Scientist: The target is the alkaline phosphatase synthesis transcriptional regulatory protein SphR: MAIRDGKTVDLTAKEYDLIELLMRNPRRVYSRENLMNVVWGYAYAGDYRTVDVHIRRLREKLEKNPAEPEYIMTKWGVGYYFKG

The starting antibody Fv, numbered sequentially along each chain, is: VH: QVQLQQSGPELVRPGASVKISCKASGYTSDIPEINWVKQRPGQGLEWIGWIDTEIGNPKYNEKFKGKATLTVDKSSSTAFMQLSSLTSEDSAVYFCATVDDSGNNYWGQGTTVTVSS VL: DIVMTQAAFSNPVTLGTSASISCRSSKSLVYSDGNNALYWYLQRPGQSPQLLIYRASNRYSGVPDRFSGSGSGTDFALRISRVEAEDVGVYYCGQSYDDTDTFGTGTKLELK

The predicted pose of the binder on its target:
């Protein structure tokens, strides 16, 4: 469970772990592969695009305007980071 | 126990539309997306597209744009695929499939669509 | 689209011997961490497909160790040691390199 703008926001376990990792290391850029290996684990059978799905969900739940994120950022060609 | 339960077989006329469903139940891990796959009789597997189960944003194989429309209903944990302007080429078994956030792979049992005049 | 190429049939095999099924992609499937976006599925007659191998060489949970995947880049193989009657079916390779998926046309494993 997380709070944004004074409201609680329900996050799945993986959404929570993903945003917690990013927020604990602000401005550090993580590749999709790195995020999947750290958050889901090396034995995860799914596609690396599941990271993109979860980032999109986090933006929808936590950003004021998900199309123009302020905190959960993409560094194109490299990965994702938290702007801090 | 986890399963993807698809709707039953459909017999439809050319030019009509059909909507088939894929209901997820019994899971304890989040399901990020549902994929849809076509298999014509005696043929191989063909990916149609996938849809994010939370926000409902689809991605399509270009071949199926205009033919297939993917949607979700979060409250019922059900994904849908509508096929429009049906022809005999659309006669096939259609599967839904996913890998959940724990890495478990599930396939629905398949839905047979038969387009006949 | 990334085209996945498989032969339609394997050489027929005798129970207890080995089989090998090849798959070739039109584009390299290698990620930056050295893994490949290549998956193997088995479809037994009348059944839904089932995942056997993920990212080229990793056995999915519950898959017997007689199944192994190998290869990298554009050339991949699935090996089945000690073939059993339940291994009969059609084997598909699939790729998920970006946000698109494609399957090979399938290779039917037949017993002598």
């Amino acid at each position: 469970m997380a709070i944004r703008d004074g409201k609680t926001v329900d996050l799945t376990a993986k959404e929570y772990d993903l945003i917690e990792l990013l927020m604990r290391n602000p401005r550090r850029v993580y590749s999709r592969e790195n995020l999947m290996n750290v958050v889901w684990g090396y034995a995860y059978a799914g596609d690396y695009r599941t990271v993109d799905v979860h980032i999109r969900r986090l933006r929808e739940k936590l950003e004021k305007n998900p199309a123009e994120p302020e905190y959960i950022m993409t560094k194109w060609g490299v990965g994702y980071y938290f702007k801090g | 126990q986890v399963q993807l339960q698809q709707s039953g077989p459909e017999l439809v006329r050319p030019g009509a539309s059909v909507k088939i469903s894929c209901k997820a139940s019994g899971y304890t891990s989040d399901i990020p997306e549902i994929n849809w796959v076509k298999q014509r009789p005696g043929q191989g597997l063909e990916w149609i597209g996938w849809i994010d189960t939370e926000i409902g944003n689809p991605k399509y194989n270009e071949k199926f744009k205009g033919k297939a429309t993917l949607t979700v209903d979060k409250s019922s944990s059900t994904a849908f695929m509508q096929l429009s302007s049906l022809t005999s080429e659309d006669s096939a078994v259609y599967f839904c499939a996913t890998v959940d956030d724990s890495g478990n792979n599930y396939w629905g049992q398949g839905t047979t669509v038969t387009v006949s005049s | 689209d990334i085209v996945m190429t498989q032969a339609a049939f394997s050489n027929p095999v005798t129970l207890g011997t080995s089989a090998s099924i090849s798959c070739r992609s039109s584009k390299s499937l290698v990620y930056s961490d050295g893994n490949n976006a290549l998956y193997w599925y088995l479809q037994r007659p009348g059944q839904s497909p089932q995942l056997l191998i993920y990212r080229a060489s990793n056995r999915y949970s519950g898959v017997p160790d007689r199944f192994s995947g190998s290869g990298s880049g554009t050339d991949f193989a699935l090996r089945i040691s000690r073939v059993e009657a339940e291994d009969v079916g059609v084997y598909y390779c699939g790729q998920s390199y970006d946000d698109t998926d494609t399957f090979g046309t399938g290779t039917k494993l037949e017993l002598k």

Colleague: The structures and binding changes here are computed predictions, not experimental observations.

Scientist: Is predicted binding worse or better with heavy I55L?

Colleague: Better, so this becomes the running best. In CDR-H2, isoleucine rests against the target's R56 and E60, and leucine keeps both while adding R57. Its different branching probably fits the hydrocarbon stems of these charged side chains more closely.

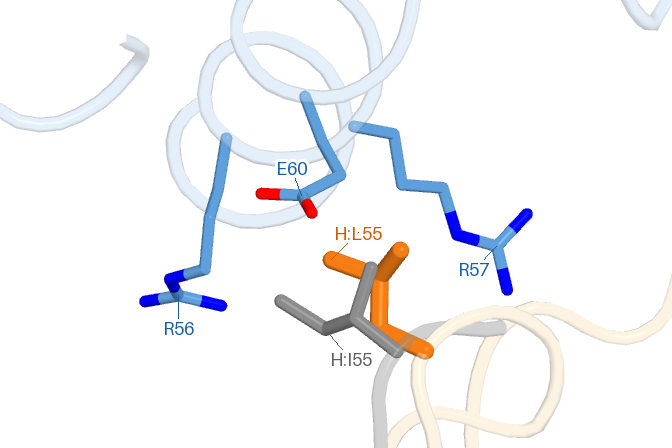
Heavy I55L beside target R56, R57 and E60, with the old side chain gray, the new one orange and target residues blue. These views use one predicted model apiece and draw its polar contacts as dashes; the text follows the consensus of the predictions, so the two can differ.

Scientist: Would heavy E54M/D101Q with light Y54I make a stronger or weaker candidate?

Colleague: Much weaker, the prediction says. Heavy M54 loses glutamate's salt bridge to target K61. In the framework, light I54 keeps only target A45, giving up tyrosine's packing on A43 and Y44 and its hydrogen bond to the A43 backbone. Those losses may outweigh the change in CDR-H3, where heavy Q101 retains target K14 and H54 and adds a hydrogen bond to W40.

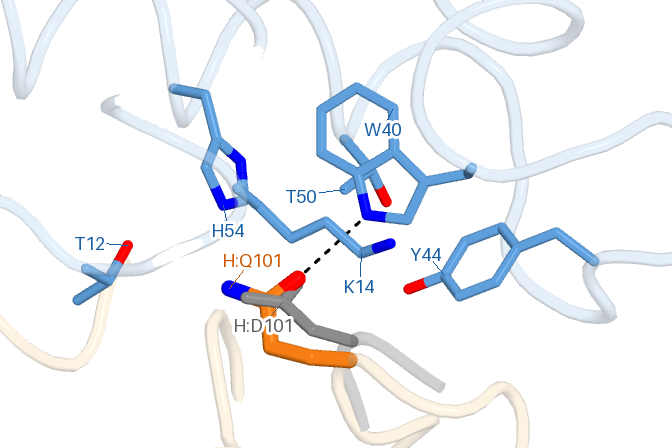
Heavy D101Q with target K14, W40 and H54 among its neighbors.

Scientist: Can you tell me whether heavy P32L improves affinity?

Colleague: No, predicted affinity drops. This CDR-H1 position keeps its packing on target H54 and backbone hydrogen bond to R57, and gains T50. However, packing elsewhere on target T12, Y44 and K61 disappears. Proline may hold the loop in a shape that suits the surrounding contacts.

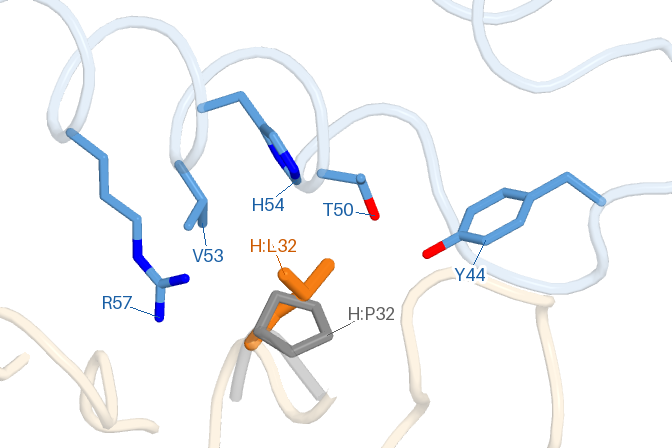
Heavy P32L near target T50, H54 and R57.

Scientist: In which direction does heavy E54I/L55P with light D33Q push binding?

Colleague: Downward, in the model. Heavy I54 loses target K61, and heavy P55 touches only R56. In CDR-L1, light Q33 removes a like-charge pairing with target E33 and bonds to N34, but gives up aspartate's packing and hydrogen bond with Y48. Any of these could contribute.

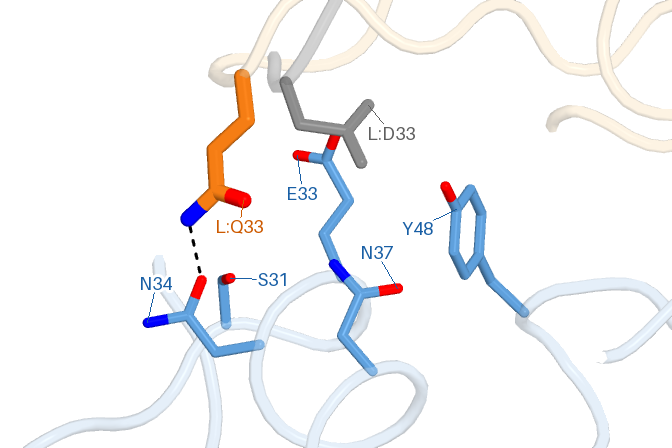
Light D33Q near target E33, N34 and Y48.

Scientist: Does heavy E54D/L55D/D101L reduce affinity?

Colleague: Yes, it is predicted to reduce it sharply. The model cannot place this variant reliably, so there are no new contacts to explain the result.

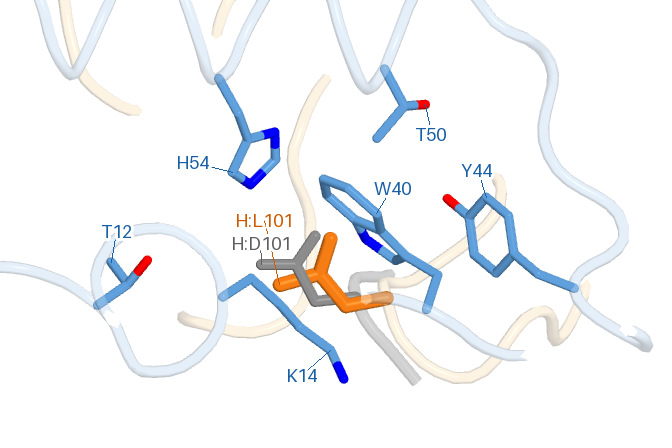
Heavy D101L with target K14, W40 and H54 nearby.

Scientist: Is binding worse or better with heavy T53Y/L55R and light S32V?

Colleague: Far worse, as modelled. Heavy Y53 only grazes target R57, where threonine makes a hydrogen bond. Heavy R55 forms a salt bridge with target E60 but loses R56 and R57, plausibly because they share its charge. Light position 32 hardly reaches target E33 with either side chain.

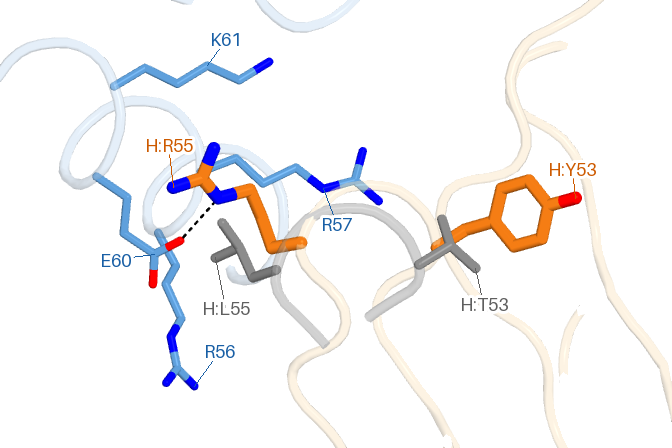
Heavy L55R and T53Y beside target R56, R57, E60 and K61.

Scientist: Would heavy D101M with light Y31H be stronger or weaker?

Colleague: Much weaker, by prediction. Heavy M101 lies against target K14, W40 and H54, but aspartate's hydrogen bond to H54 is gone. Light H31, in CDR-L1, keeps target Y48 and loses E33. Either edit could be responsible.

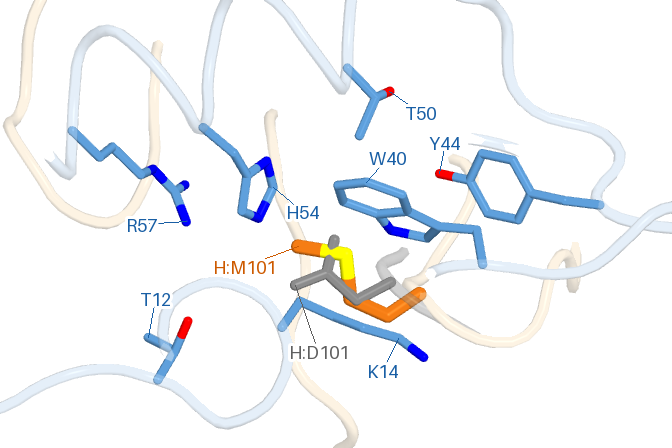
Heavy D101M among target residues including K14, W40 and H54.

Scientist: Does heavy D101I alone improve affinity?

Colleague: No, computed affinity falls. Isoleucine still contacts target K14, but can neither hydrogen-bond to H54 nor complement the lysine's charge. With just one edit, this suggests that the site prefers a polar side chain.

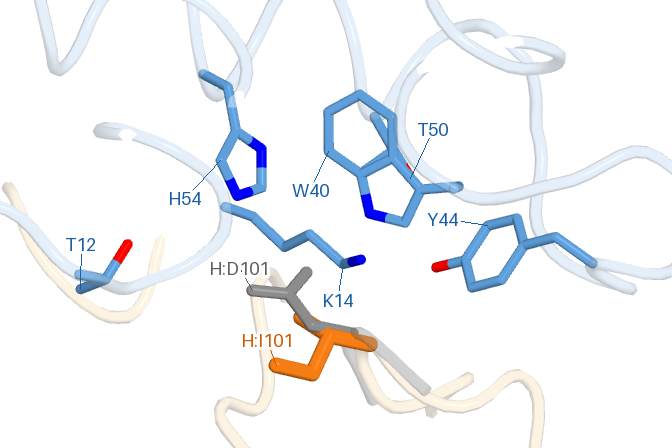
Heavy D101I facing target K14, W40 and H54.

Scientist: Which way does heavy D101N with light S32K push binding?

Colleague: Upward, in the prediction, and both edits join the running best. Heavy N101 keeps target K14 and the hydrogen bond to H54, and now packs against and bonds to W40. An amide offers both a donor and an acceptor at about aspartate's size. Light K32 also reaches a new partner, hydrogen-bonding to the backbone of target G77, so the credit cannot be divided.

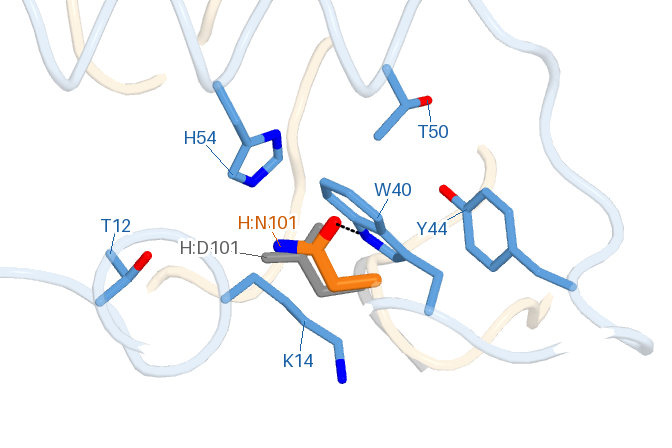
Heavy D101N near target K14, W40 and H54.

Scientist: Does heavy L55F with light S96G/T100N reduce affinity?

Colleague: Yes, the model expects a reduction. Heavy F55 trades target R56 for K61. In CDR-L3, light G96 lacks the hydroxyl that bonds serine to target D47, while light position 100 goes from brushing R49 to having no stable partner. The missing hydrogen bond is one plausible cost.

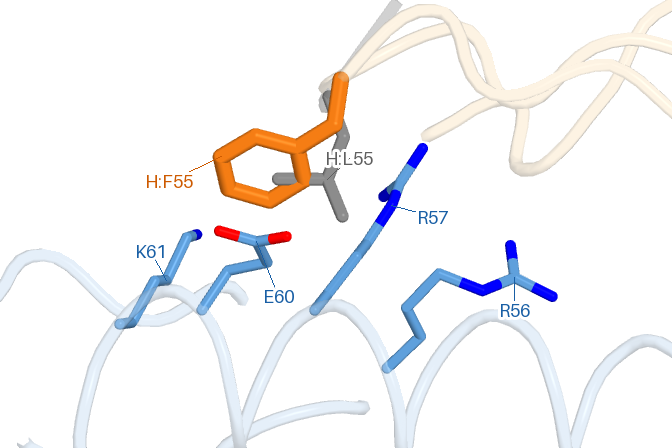
Heavy L55F alongside target R56, R57, E60 and K61.

Scientist: Is binding worse or better with heavy P32W?

Colleague: Predicted binding is worse. Tryptophan adds packing on target V53 and H54 and a hydrogen bond to Y44. But heavy I31 and T53 both lose their hydrogen bonds to target R57, and heavy L55 loses R56. As with leucine here, the larger residue seems to gain contacts at its neighbors' expense.

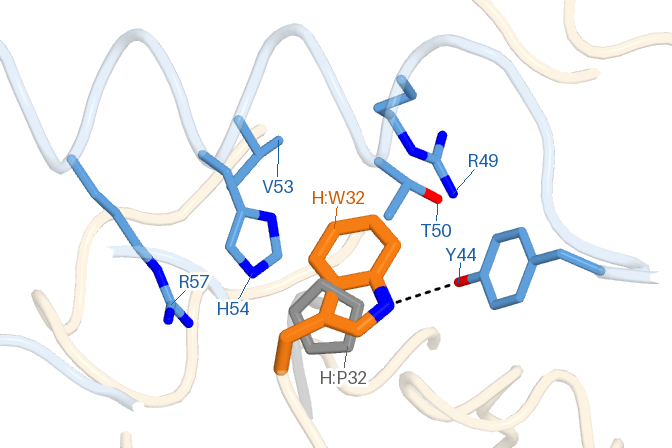
Heavy P32W amid target Y44, T50, V53, H54 and R57.

Scientist: Would light Y31F/D33S be a stronger or weaker candidate?

Colleague: A far weaker one, computationally. Light F31 still sits against target Y48. Light S33 replaces the like-charge pairing with target E33 by a hydrogen bond, but lets go of Y48 entirely. Holding that tyrosine may matter more than relieving the repulsion, though neither edit is tested alone.

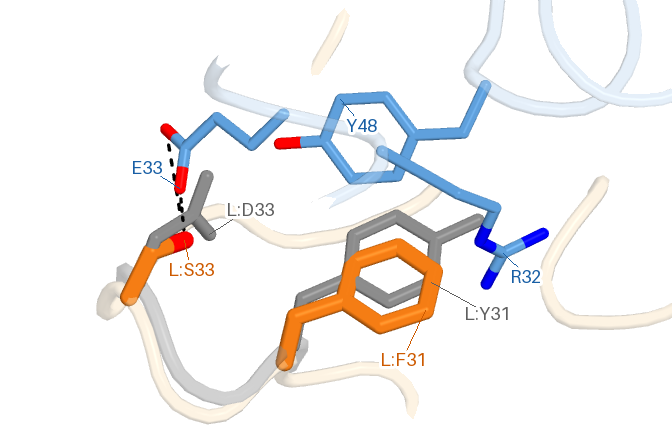
Light D33S and Y31F beside target R32, E33 and Y48.

Scientist: Does heavy L55N with light N35W improve affinity?

Colleague: No, predicted affinity falls steeply. Heavy N55 exchanges leucine's packing for a hydrogen bond to target E60. In CDR-L1, light W35 spreads across target E33, M36, D47 and Y48, but loses asparagine's hydrogen bond to Y48. Contacts elsewhere with target A43, A45 and R57 also go, so the bulky ring may disturb the fit.

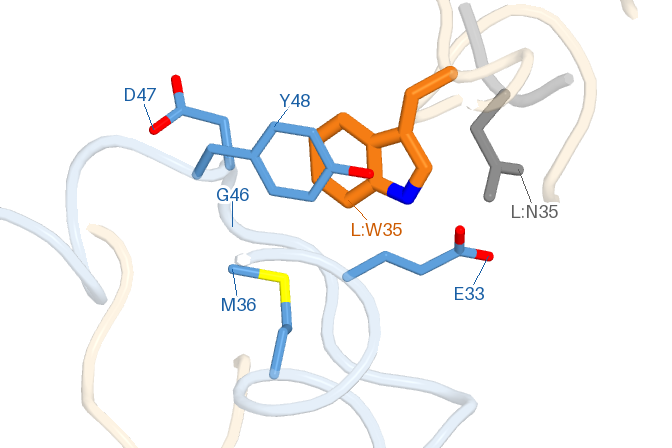
Light N35W near target E33, M36, D47 and Y48.

Scientist: In which direction does heavy I31L/E33Y with light Y39H push binding?

Colleague: Upward, as computed, making this the running best. In CDR-H1, heavy L31 keeps the backbone hydrogen bond to target R57, and heavy Y33 replaces a salt bridge to R49 with packing. Aromatic rings often pair well with arginine, and the edit also removes a negative charge near target D47. Light position 39 barely contacts the target before or after. Heavy P32 gains target H54 as heavy N101 loses its bond there, and the contacts don't single out a decisive edit.

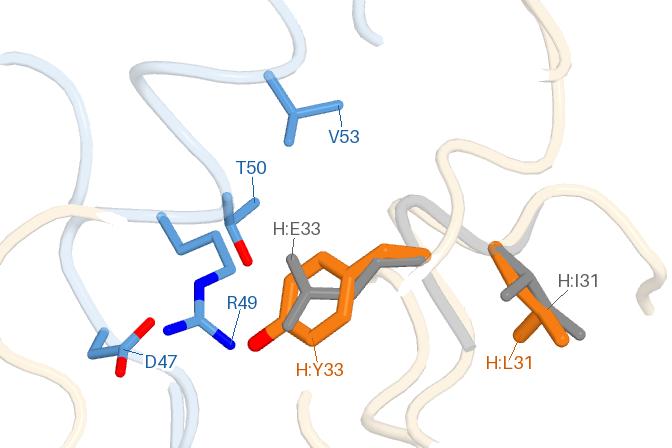
Heavy E33Y and I31L with target D47, R49, T50 and V53.

Scientist: Does heavy E54D reduce affinity?

Colleague: Yes, modelled affinity declines. Aspartate keeps the salt bridge to target K61 and the packing on R57, and still lies near the like-charged E15, but no longer packs against K61. Glutamate's extra methylene appears to matter.

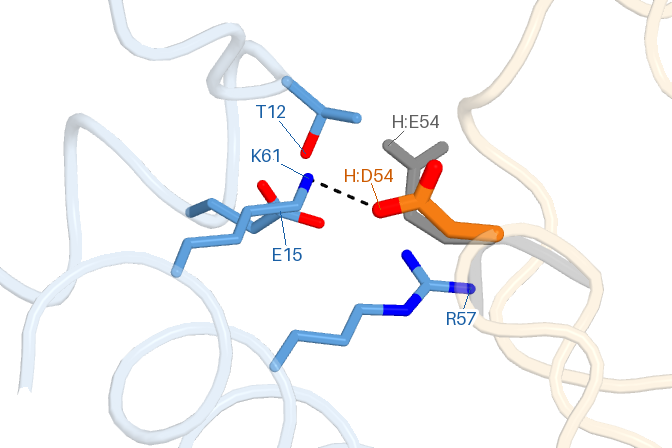
Heavy E54D near target E15, R57 and K61.

Scientist: Which design comes out best overall?

Colleague: The one carrying heavy I31L/E33Y/I55L/D101N and light S32K/Y39H. Its interface is modelled with confidence, and its predicted binding is far better than the starting design's: VH: QVQLQQSGPELVRPGASVKISCKASGYTSDLPYINWVKQRPGQGLEWIGWIDTELGNPKYNEKFKGKATLTVDKSSSTAFMQLSSLTSEDSAVYFCATVDNSGNNYWGQGTTVTVSS VL: DIVMTQAAFSNPVTLGTSASISCRSSKSLVYKDGNNALHWYLQRPGQSPQLLIYRASNRYSGVPDRFSGSGSGTDFALRISRVEAEDVGVYYCGQSYDDTDTFGTGTKLELK

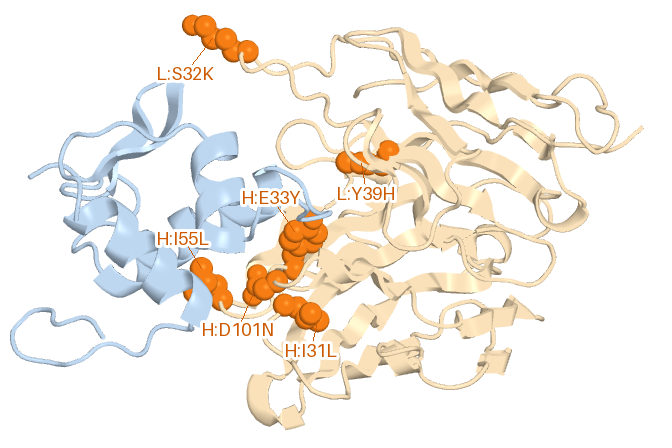
The whole final complex, with the target pale blue, the binder pale orange and side chains that differ from the start as orange spheres.

Scientist: What does this target want from a binder?

Colleague: The predictions favor surrounding target R57 with backbone hydrogen bonds from heavy L31 and P32, a salt bridge from heavy D52 and a hydrogen bond from heavy T53. Single edits give the firmest preferences: proline at heavy 32, glutamate's reach toward target K61 at heavy 54, and leucine along the helix at heavy 55. Heavy 101 appears to need a compact polar side chain near target K14 and W40.

The target's loop from A43 to D47 is held largely by heavy V99 and D100 and light Y54, R55 and S96. Target Y48 takes packing from light Y31 and hydrogen bonds from light D33 and N35, while target R49 meets the rings of heavy Y33 and W50 and the charge of light D101. These roles rest on modelled contacts or combined edits, so they are less certain.

The predictions argue against bulk at heavy 32, a shorter acid at heavy 54 and hydrophobic residues at heavy 101. More tentatively, they discourage charged or polar residues at heavy 55 and edits that surrender the hydrogen bonds to target Y48.